Q: The target is a bacterial VapC family toxin from a type II toxin-antitoxin system, and the binder is a nanobody.

Target: MKYLLDTHTYLWILFEPENLSKKVLRIVENSENELYMSVASSWEMIIKFKIGKLNLRHSPAKIISESLVAIDCKILEITMAHTFGLLNLPDLHKDPFDRILVCQSNHEKLPIITKDSLITQYKVNAIW

Starting nanobody: EVQLVESGGGVVQPGRSLRLSCAASGFDIRLSAMHWVRQAPGKGLEWIGNIMHLDLTFYNPSLKSLVTISRDDSTNTLYLQMNSLRAEDTAIYYCAREKKNGFLSPSGDEYLDSWGKGTLVTVSS

Co-folded model of the target and the binder:
């Protein structure tokens, strides 16, 4: 199965897997599943790191690049088709990173692994 | 109760290899970020590296080619493999566990909250 990670889930997988549900933990520990990280999550992590909202011992760039190898995590680029999806996405909240993740999840037909109730308010296949 | 017990230290000749063990109890090592740190005589603490969930590892750049961190989830044990040992590697070696929610805390806060007692490695001819 193929899954899209939201940003917080990605960080929990690496740093605090005890915060994952039992279902999510089984999914991420099963090597037959394919995990995707969006460029949007990379962008969000860099912003938060620079403003002091993430306490990382290494740069986000180093963490992300090393995790691609170690956990076989694939990158999901942002395409024009993804951004076009925002035209029809209801204005339920303001977080641009969450909103593009919803569009990517729907367009690519990738279930999104998220605990965020603001994301689950959209018509999206959310897993937790 | 969280416990970390290092073992495998001793006297070793320069150029040789040594593997240290850290037996963990009271928590699941698979679900924790674990670190190795050393302290040479008269010096401060030097971070060696860590291993995180799904075996993601990071190393001190100055030691990267000389060390490997691994773990065995079935025995709840962390390992440090050291190669091509030099006299300057003489130190007390500690394993430590990363504190919970550390990445959400303010930058610069202490991130290790559980330590072993250490095991002495002496590199001497």
């Amino acid at each position: 199965m193929k899954y899209l990670l939201d940003t917080h889930t990605y960080l929990w997988i690496l740093f605090e897997p005890e915060n994952l549900s039992k279902k999510v933990l089984r999914i991420v520990e099963n090597s037959e599943n394919e995990l995707y990280m969006s460029v949007a999550s990379s962008w969000e992590m860099i912003i938060k790191f620079k403003i002091g909202k993430l306490n990382l011992r290494h740069s986000p760039a180093k963490i992300i690049s090393e995790s691609l190898v170690a956990i076989d995590c694939k990158i999901l680029e942002i395409t024009m088709a993804h951004t076009f999806g925002l035209l029809n996405l209801p204005d339920l909240h303001k977080d641009p990173f969450d909103r593009i993740l919803v569009c990517q999840s729907n367009h690519e037909k990738l279930p999104i692994i998220t605990k965020d109730s603001l994301i689950t308010q959209y018509k999206v296949n959310a897993i937790w | 109760e969280v416990q970390l017990v290092e073992s495998g230290g001793g006297v070793v000749q320069p150029g040789r290899s040594l593997r240290l063990s850290c037996a963990a109890s009271g928590f699941d090592i698979r679900l924790s970020a674990m670190h190795w740190v050393r302290q040479a005589p008269g010096k401060g603490l030097e971070w060696i590296g860590n291993i995180m969930h799904l075996d993601l590892t990071f190393y001190n750049p100055s030691l990267k080619s000389l060390v490997t961190i691994s773990r065995d989830d079935s025995t709840n044990t962390l390992y440090l493999q050291m190669n091509s040992l030099r006299a300057e590697d003489t130190a007390i070696y500690y394993c430590a566990r990363e504190k919970k929610n550390g990445f959400l805390s303010p930058s610069g806060d202490e991130y290790l909250d559980s330590w072993g007692k250490g095991t002495l490695v002496t590199v001497s001819s």

How does this design sit on the toxin?

A: All the structures and binding effects here come from computation, not measurement. Numbering is sequential along each chain.

In CDR1, R30 forms a salt bridge with target E29, and L31 rests against target P17, E18 and L25. CDR2 lies across helices, with H53 hydrogen bonding to target I13 and E29, and F58 meeting target H58, K62, I63 and E66. In CDR3, F103 sits on target L11, W12 and F15, while E98 and Y111 engage R57 in a target loop.

Q: What happens when the binder takes the swaps N101G and G102A?

A: Predicted binding is improved, and this mutant becomes the parent sequence, on which further swaps are made. Position 101 keeps its backbone hydrogen bond to target E16, while 102 loses its bond to target N55. Binder F103 gains contact with target E16 and L54. Moving the glycine may help the loop settle, though neither swap can be credited alone.

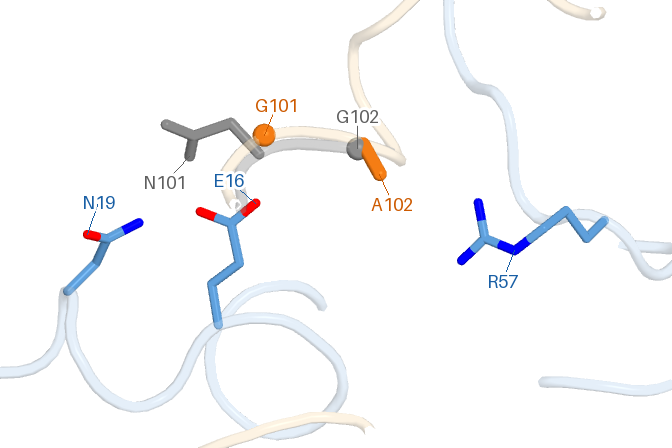
N101G and G102A near target E16, N19 and R57, with old side chains gray, new ones orange and target residues blue. In every panel, a dashed line is a polar contact in that particular model; a bond that most other predictions lack is treated as absent in the text.

Q: How about R30K, F103E and Y111S?

A: The mutant ranks lower than the parent sequence. K30 preserves the salt bridge to target E29, but E103 loses the hydrophobic patch around target L11 and F15, and S111 no longer rests on target R57. Trading two aromatic rings for a charged and a small polar side chain is the likely cost.

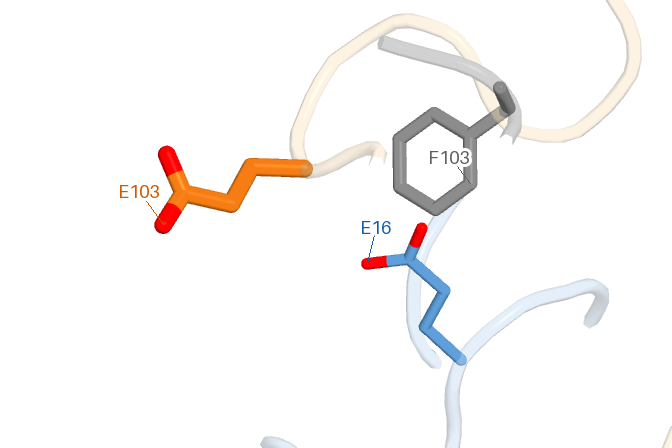
F103E near target E16, with the old binder laid onto the new pose.

Q: And H53M with Y111N?

A: That pair is predicted to impair binding. Methionine reaches target L25 and V28 but cannot replace histidine's hydrogen bonds to target E29 and the I13 backbone. Target R57 also loses its contact with binder 111 and its salt bridge to binder E98. Either site could be responsible.

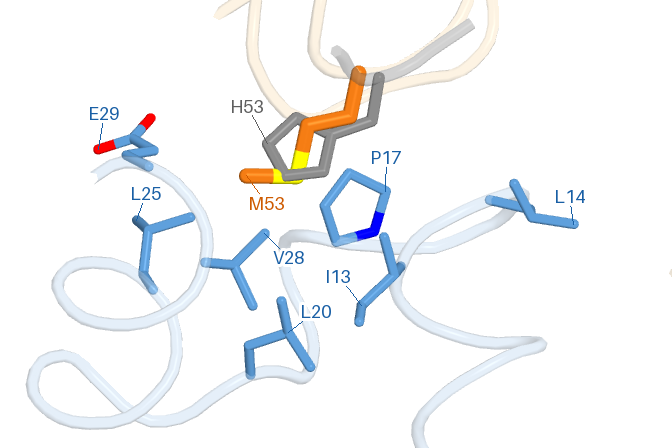
H53M among target I13, P17, L25, V28 and E29.

Q: What do F58Q and S107I do?

A: They make a far poorer predicted binder. Q58 still touches target H58 but lets go of K62, I63 and E66 on the adjoining helix. I107 picks up target G52 and N55, apparently too little to offset the loss of the broad phenyl ring.

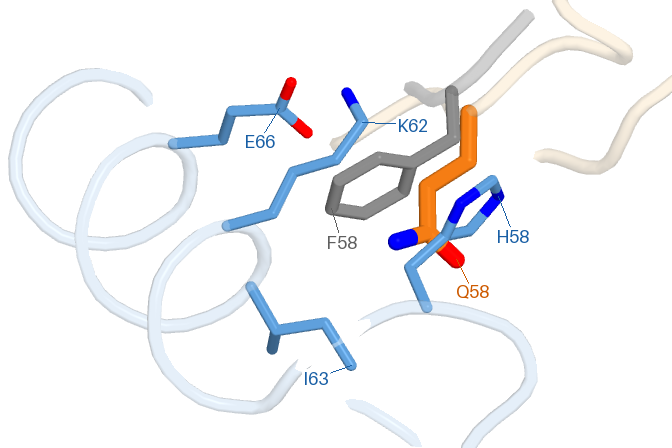
F58Q beside target H58, K62, I63 and E66.

Q: What if L31I is combined with G101N?

A: Predicted binding is reduced. Isoleucine branches closer to the backbone than leucine, and it loses target L25. The restored N101 makes the same backbone bond to target E16 as glycine, so any cost there is not evident in its contacts.

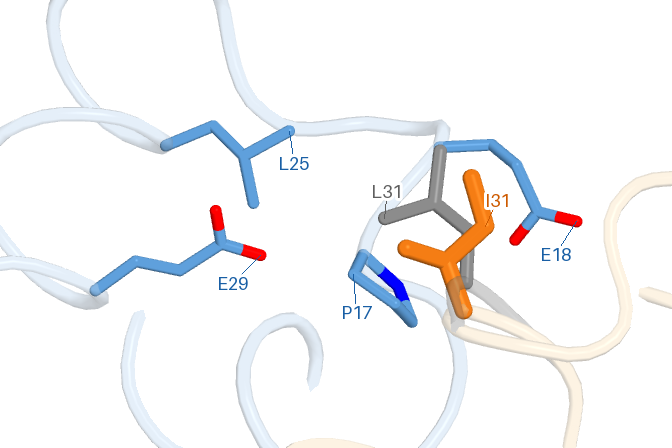
L31I near target P17, E18, L25 and E29.

Q: How does E98Q fare alone?

A: Predicted binding is essentially unchanged, and the parent sequence keeps E98. The neutral amide gives up the salt bridge to target R57, while binder Y111 gains a hydrogen bond to the backbone of target N55. Either the bridge is worth little or the new contacts compensate.

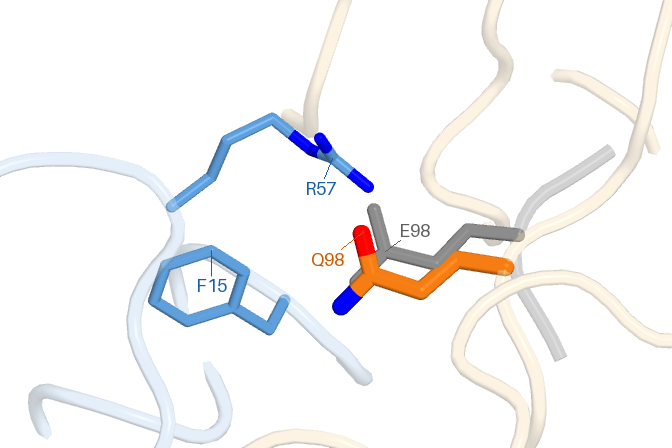
E98Q with target F15 and R57.

Q: What about L56G and F103L in the binder?

A: Together they are predicted to diminish binding. Binder L56 lies against target L14, E66, S67 and A70, whereas glycine only grazes A70. L103 keeps most of phenylalanine's contacts but misses target W12. Both swaps remove hydrophobic surface, which plausibly explains the drop.

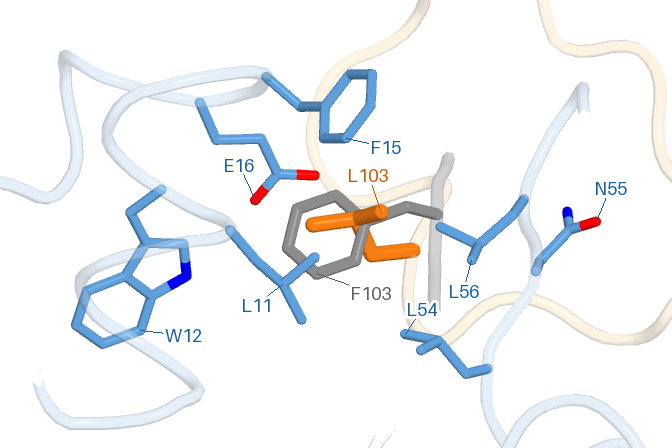
F103L among target L11, W12, F15, E16 and L54.

Q: Suppose CDR1 takes R30Y and L31R?

A: That mutant ranks far lower. Tyrosine cannot form the salt bridge to target E29, and R31 retains only target P17. Binder H53 and L54 lose their hold on E29 too, suggesting that the disruption spreads through the cluster around this acidic residue.

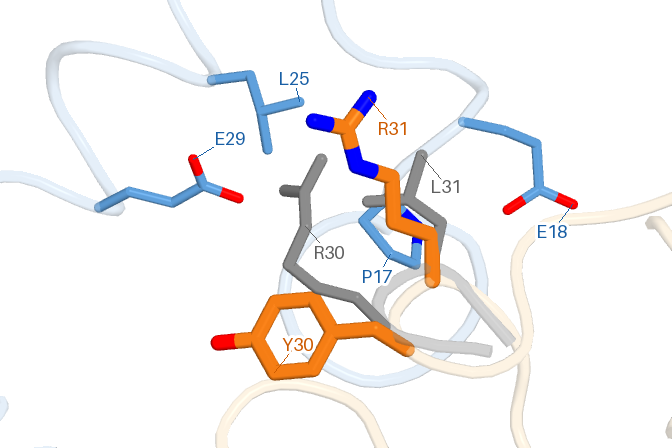
R30Y and L31R near target P17, E18, L25 and E29.

Q: And F58E, K100V and S105G together?

A: Predicted binding is greatly reduced. The mutant cannot be placed reliably on the target, so its contacts are unknown. In the parent sequence, K100 and S105 only brush the toxin, while F58 is well packed. An acid replacing that ring next to target E66 is therefore a plausible cause, though not an isolated one.

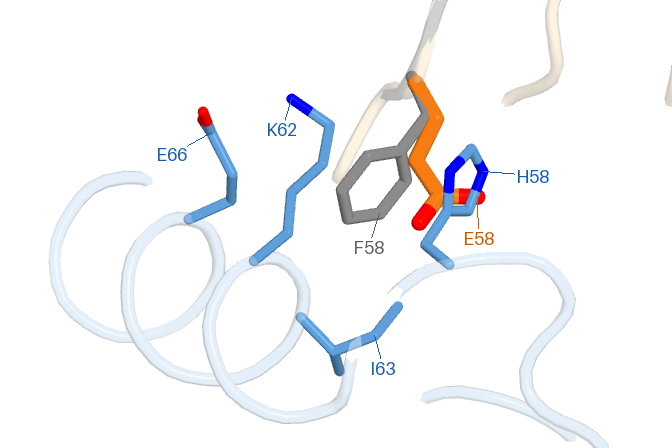
F58E near target H58, K62, I63 and E66, with the mutant laid onto the earlier design's pose.

Q: What comes of L31I, A102G and F103W?

A: This combination is predicted to boost binding, and all three swaps enter the parent sequence. W103 stays on target L11 and F15, trades target W12, L54 and N55 for target L56, and hydrogen bonds to target E16. G102 makes a backbone bond to target R57, while I31 touches only target P17. Tryptophan offers a large ring and a hydrogen bond donor, which may suit a hydrophobic patch edged by an acid, but its share of the gain is unknown.

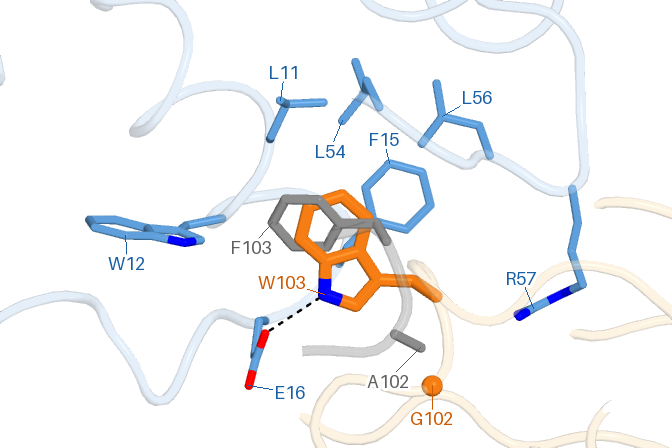
F103W and A102G among target L11, F15, E16, L56 and R57.

Q: What does A33N do?

A: It is predicted to improve binding and joins the parent sequence. Alanine has no lasting contact, and asparagine only skims target R57. Binder M52 regains target L14, while binder K100 loses a salt bridge to target E16. These small shifts don't clearly explain the gain.

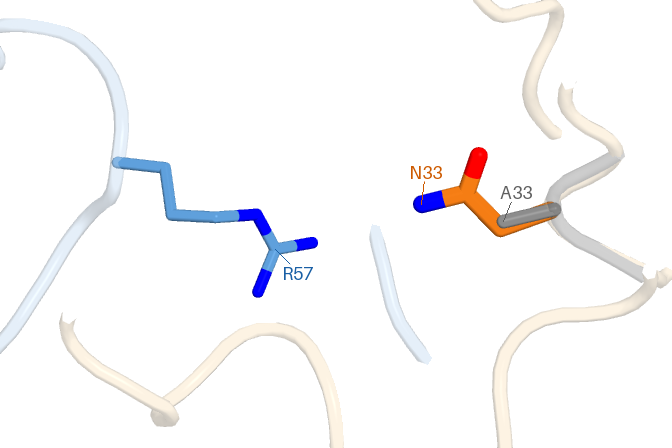
A33N near target R57.

Q: And G102K?

A: It ranks far lower than the parent sequence. The backbone bond at 102 switches from target R57 to target E16, and neighbouring W103 loses both its hydrogen bond to E16 and its contact with target L56. The loop probably needs a small residue here to seat the tryptophan.

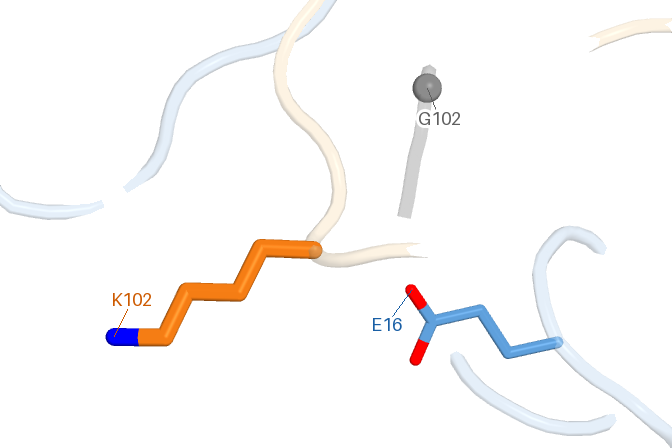
G102K near target E16, with the old binder laid onto the new pose.

Q: How do W103L and L104K compare?

A: They give a poorer predicted binder. Leucine still covers target L11 and F15 and makes backbone bonds to target E16 and N55, but it misses target L56, and binder G102 releases target R57. K104, like the leucine it replaces, hardly meets the toxin. The smaller side chain at 103 may fill the patch less well.

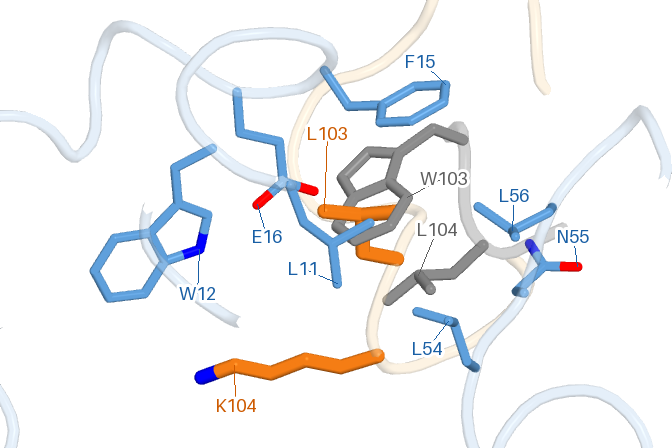
W103L and L104K near target L11, F15, E16 and N55, with the old binder laid onto the new pose.

Q: What about W103M and L104Y at those same positions?

A: Predicted binding is reduced. Y104 gains packing and a hydrogen bond with target H8. M103 holds target L11 and F15 but lacks tryptophan's bond to target E16 and its reach to target L56. Those losses may outweigh what tyrosine adds.

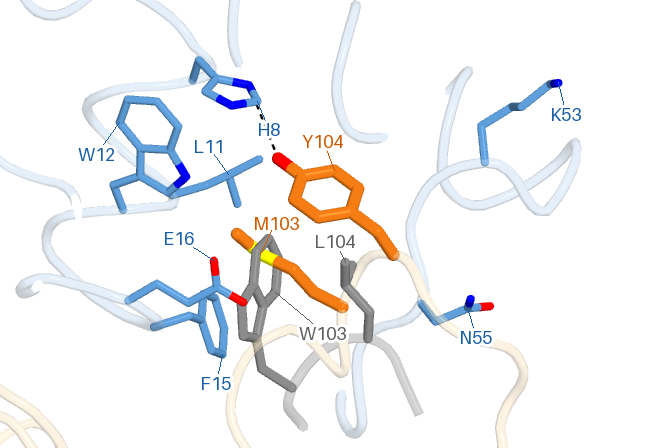
W103M and L104Y among target H8, L11, F15 and E16.

Q: What happens with F58P, G101E and G102S?

A: The mutant ranks far lower, with no dependable model of the complex. Proline removes the ring that lies on target K62, I63 and E66, and could distort the binder's backbone. The other swaps replace flexible glycines, one with an acid near target E16. Any of these could contribute.

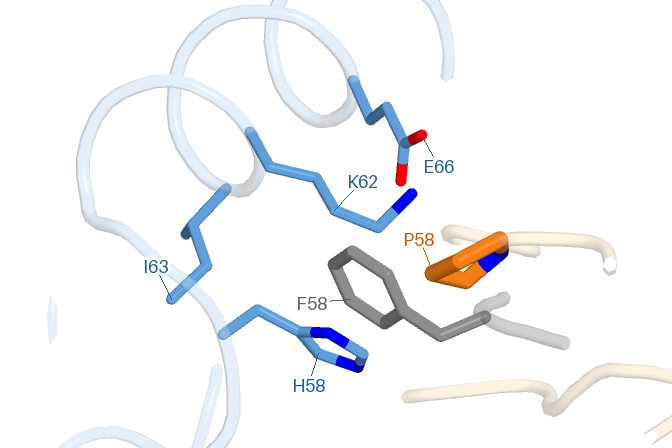
F58P beside target H58, K62, I63 and E66.

Q: And E98K?

A: It is predicted to impair binding severely. Lysine finds no stable partner, and target R57 loses both its salt bridge to 98 and its bond to the backbone of binder G102. Since glutamine is tolerated in an earlier parent sequence, a positive charge near R57 seems a likelier cause than the missing bridge alone.

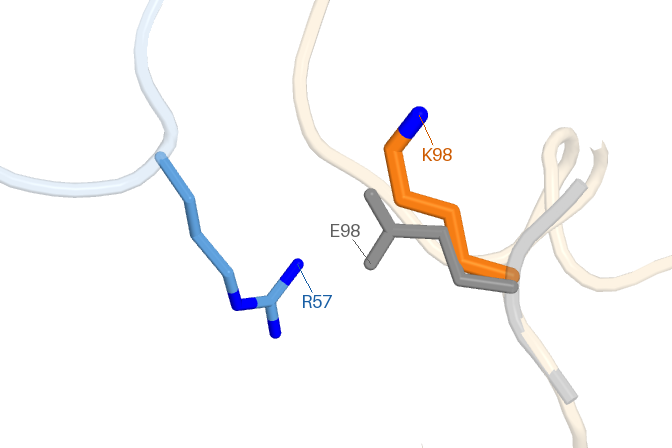
E98K near target R57.

Q: Which design ranks highest overall?

A: The one carrying L31I, A33N, N101G and F103W, with 102 back at its original glycine. It is a far better predicted binder than the start, and its interface is modelled with confidence.

Final nanobody: EVQLVESGGGVVQPGRSLRLSCAASGFDIRISNMHWVRQAPGKGLEWIGNIMHLDLTFYNPSLKSLVTISRDDSTNTLYLQMNSLRAEDTAIYYCAREKKGGWLSPSGDEYLDSWGKGTLVTVSS

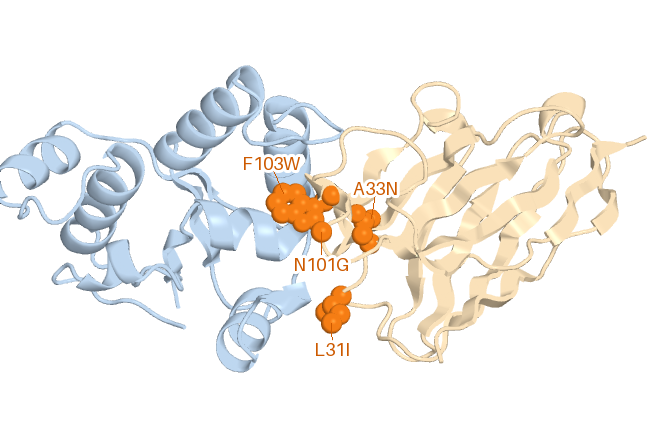
The whole final complex, with the target pale blue, the binder pale orange and side chains that differ from the start as orange spheres.

Q: So what does this target want from a binder?

A: The predictions favor aromatic side chains at two binder positions: tryptophan at 103, covering target L11 and F15 while bonding to E16, and phenylalanine at 58, against target H58, K62, I63 and E66. Binder M52, L54 and L56 add hydrophobic contact with the helices. Around target E29, they favor a positive residue at binder 30 and a hydrogen-bonding histidine at 53, with an aliphatic residue at 31 on target P17. Much of this is inferred from combined swaps.

They also favor glycines at binder 101 and 102 and, around target R57, asparagine at 33, tyrosine at 111 and glutamate or glutamine at 98. The clearest things to avoid are lysine at 98 or 102, each of which sharply reduces predicted binding by itself. Mutants that give up the ring at 58, 103 or 111 all rank lower too, even when they gain contacts elsewhere.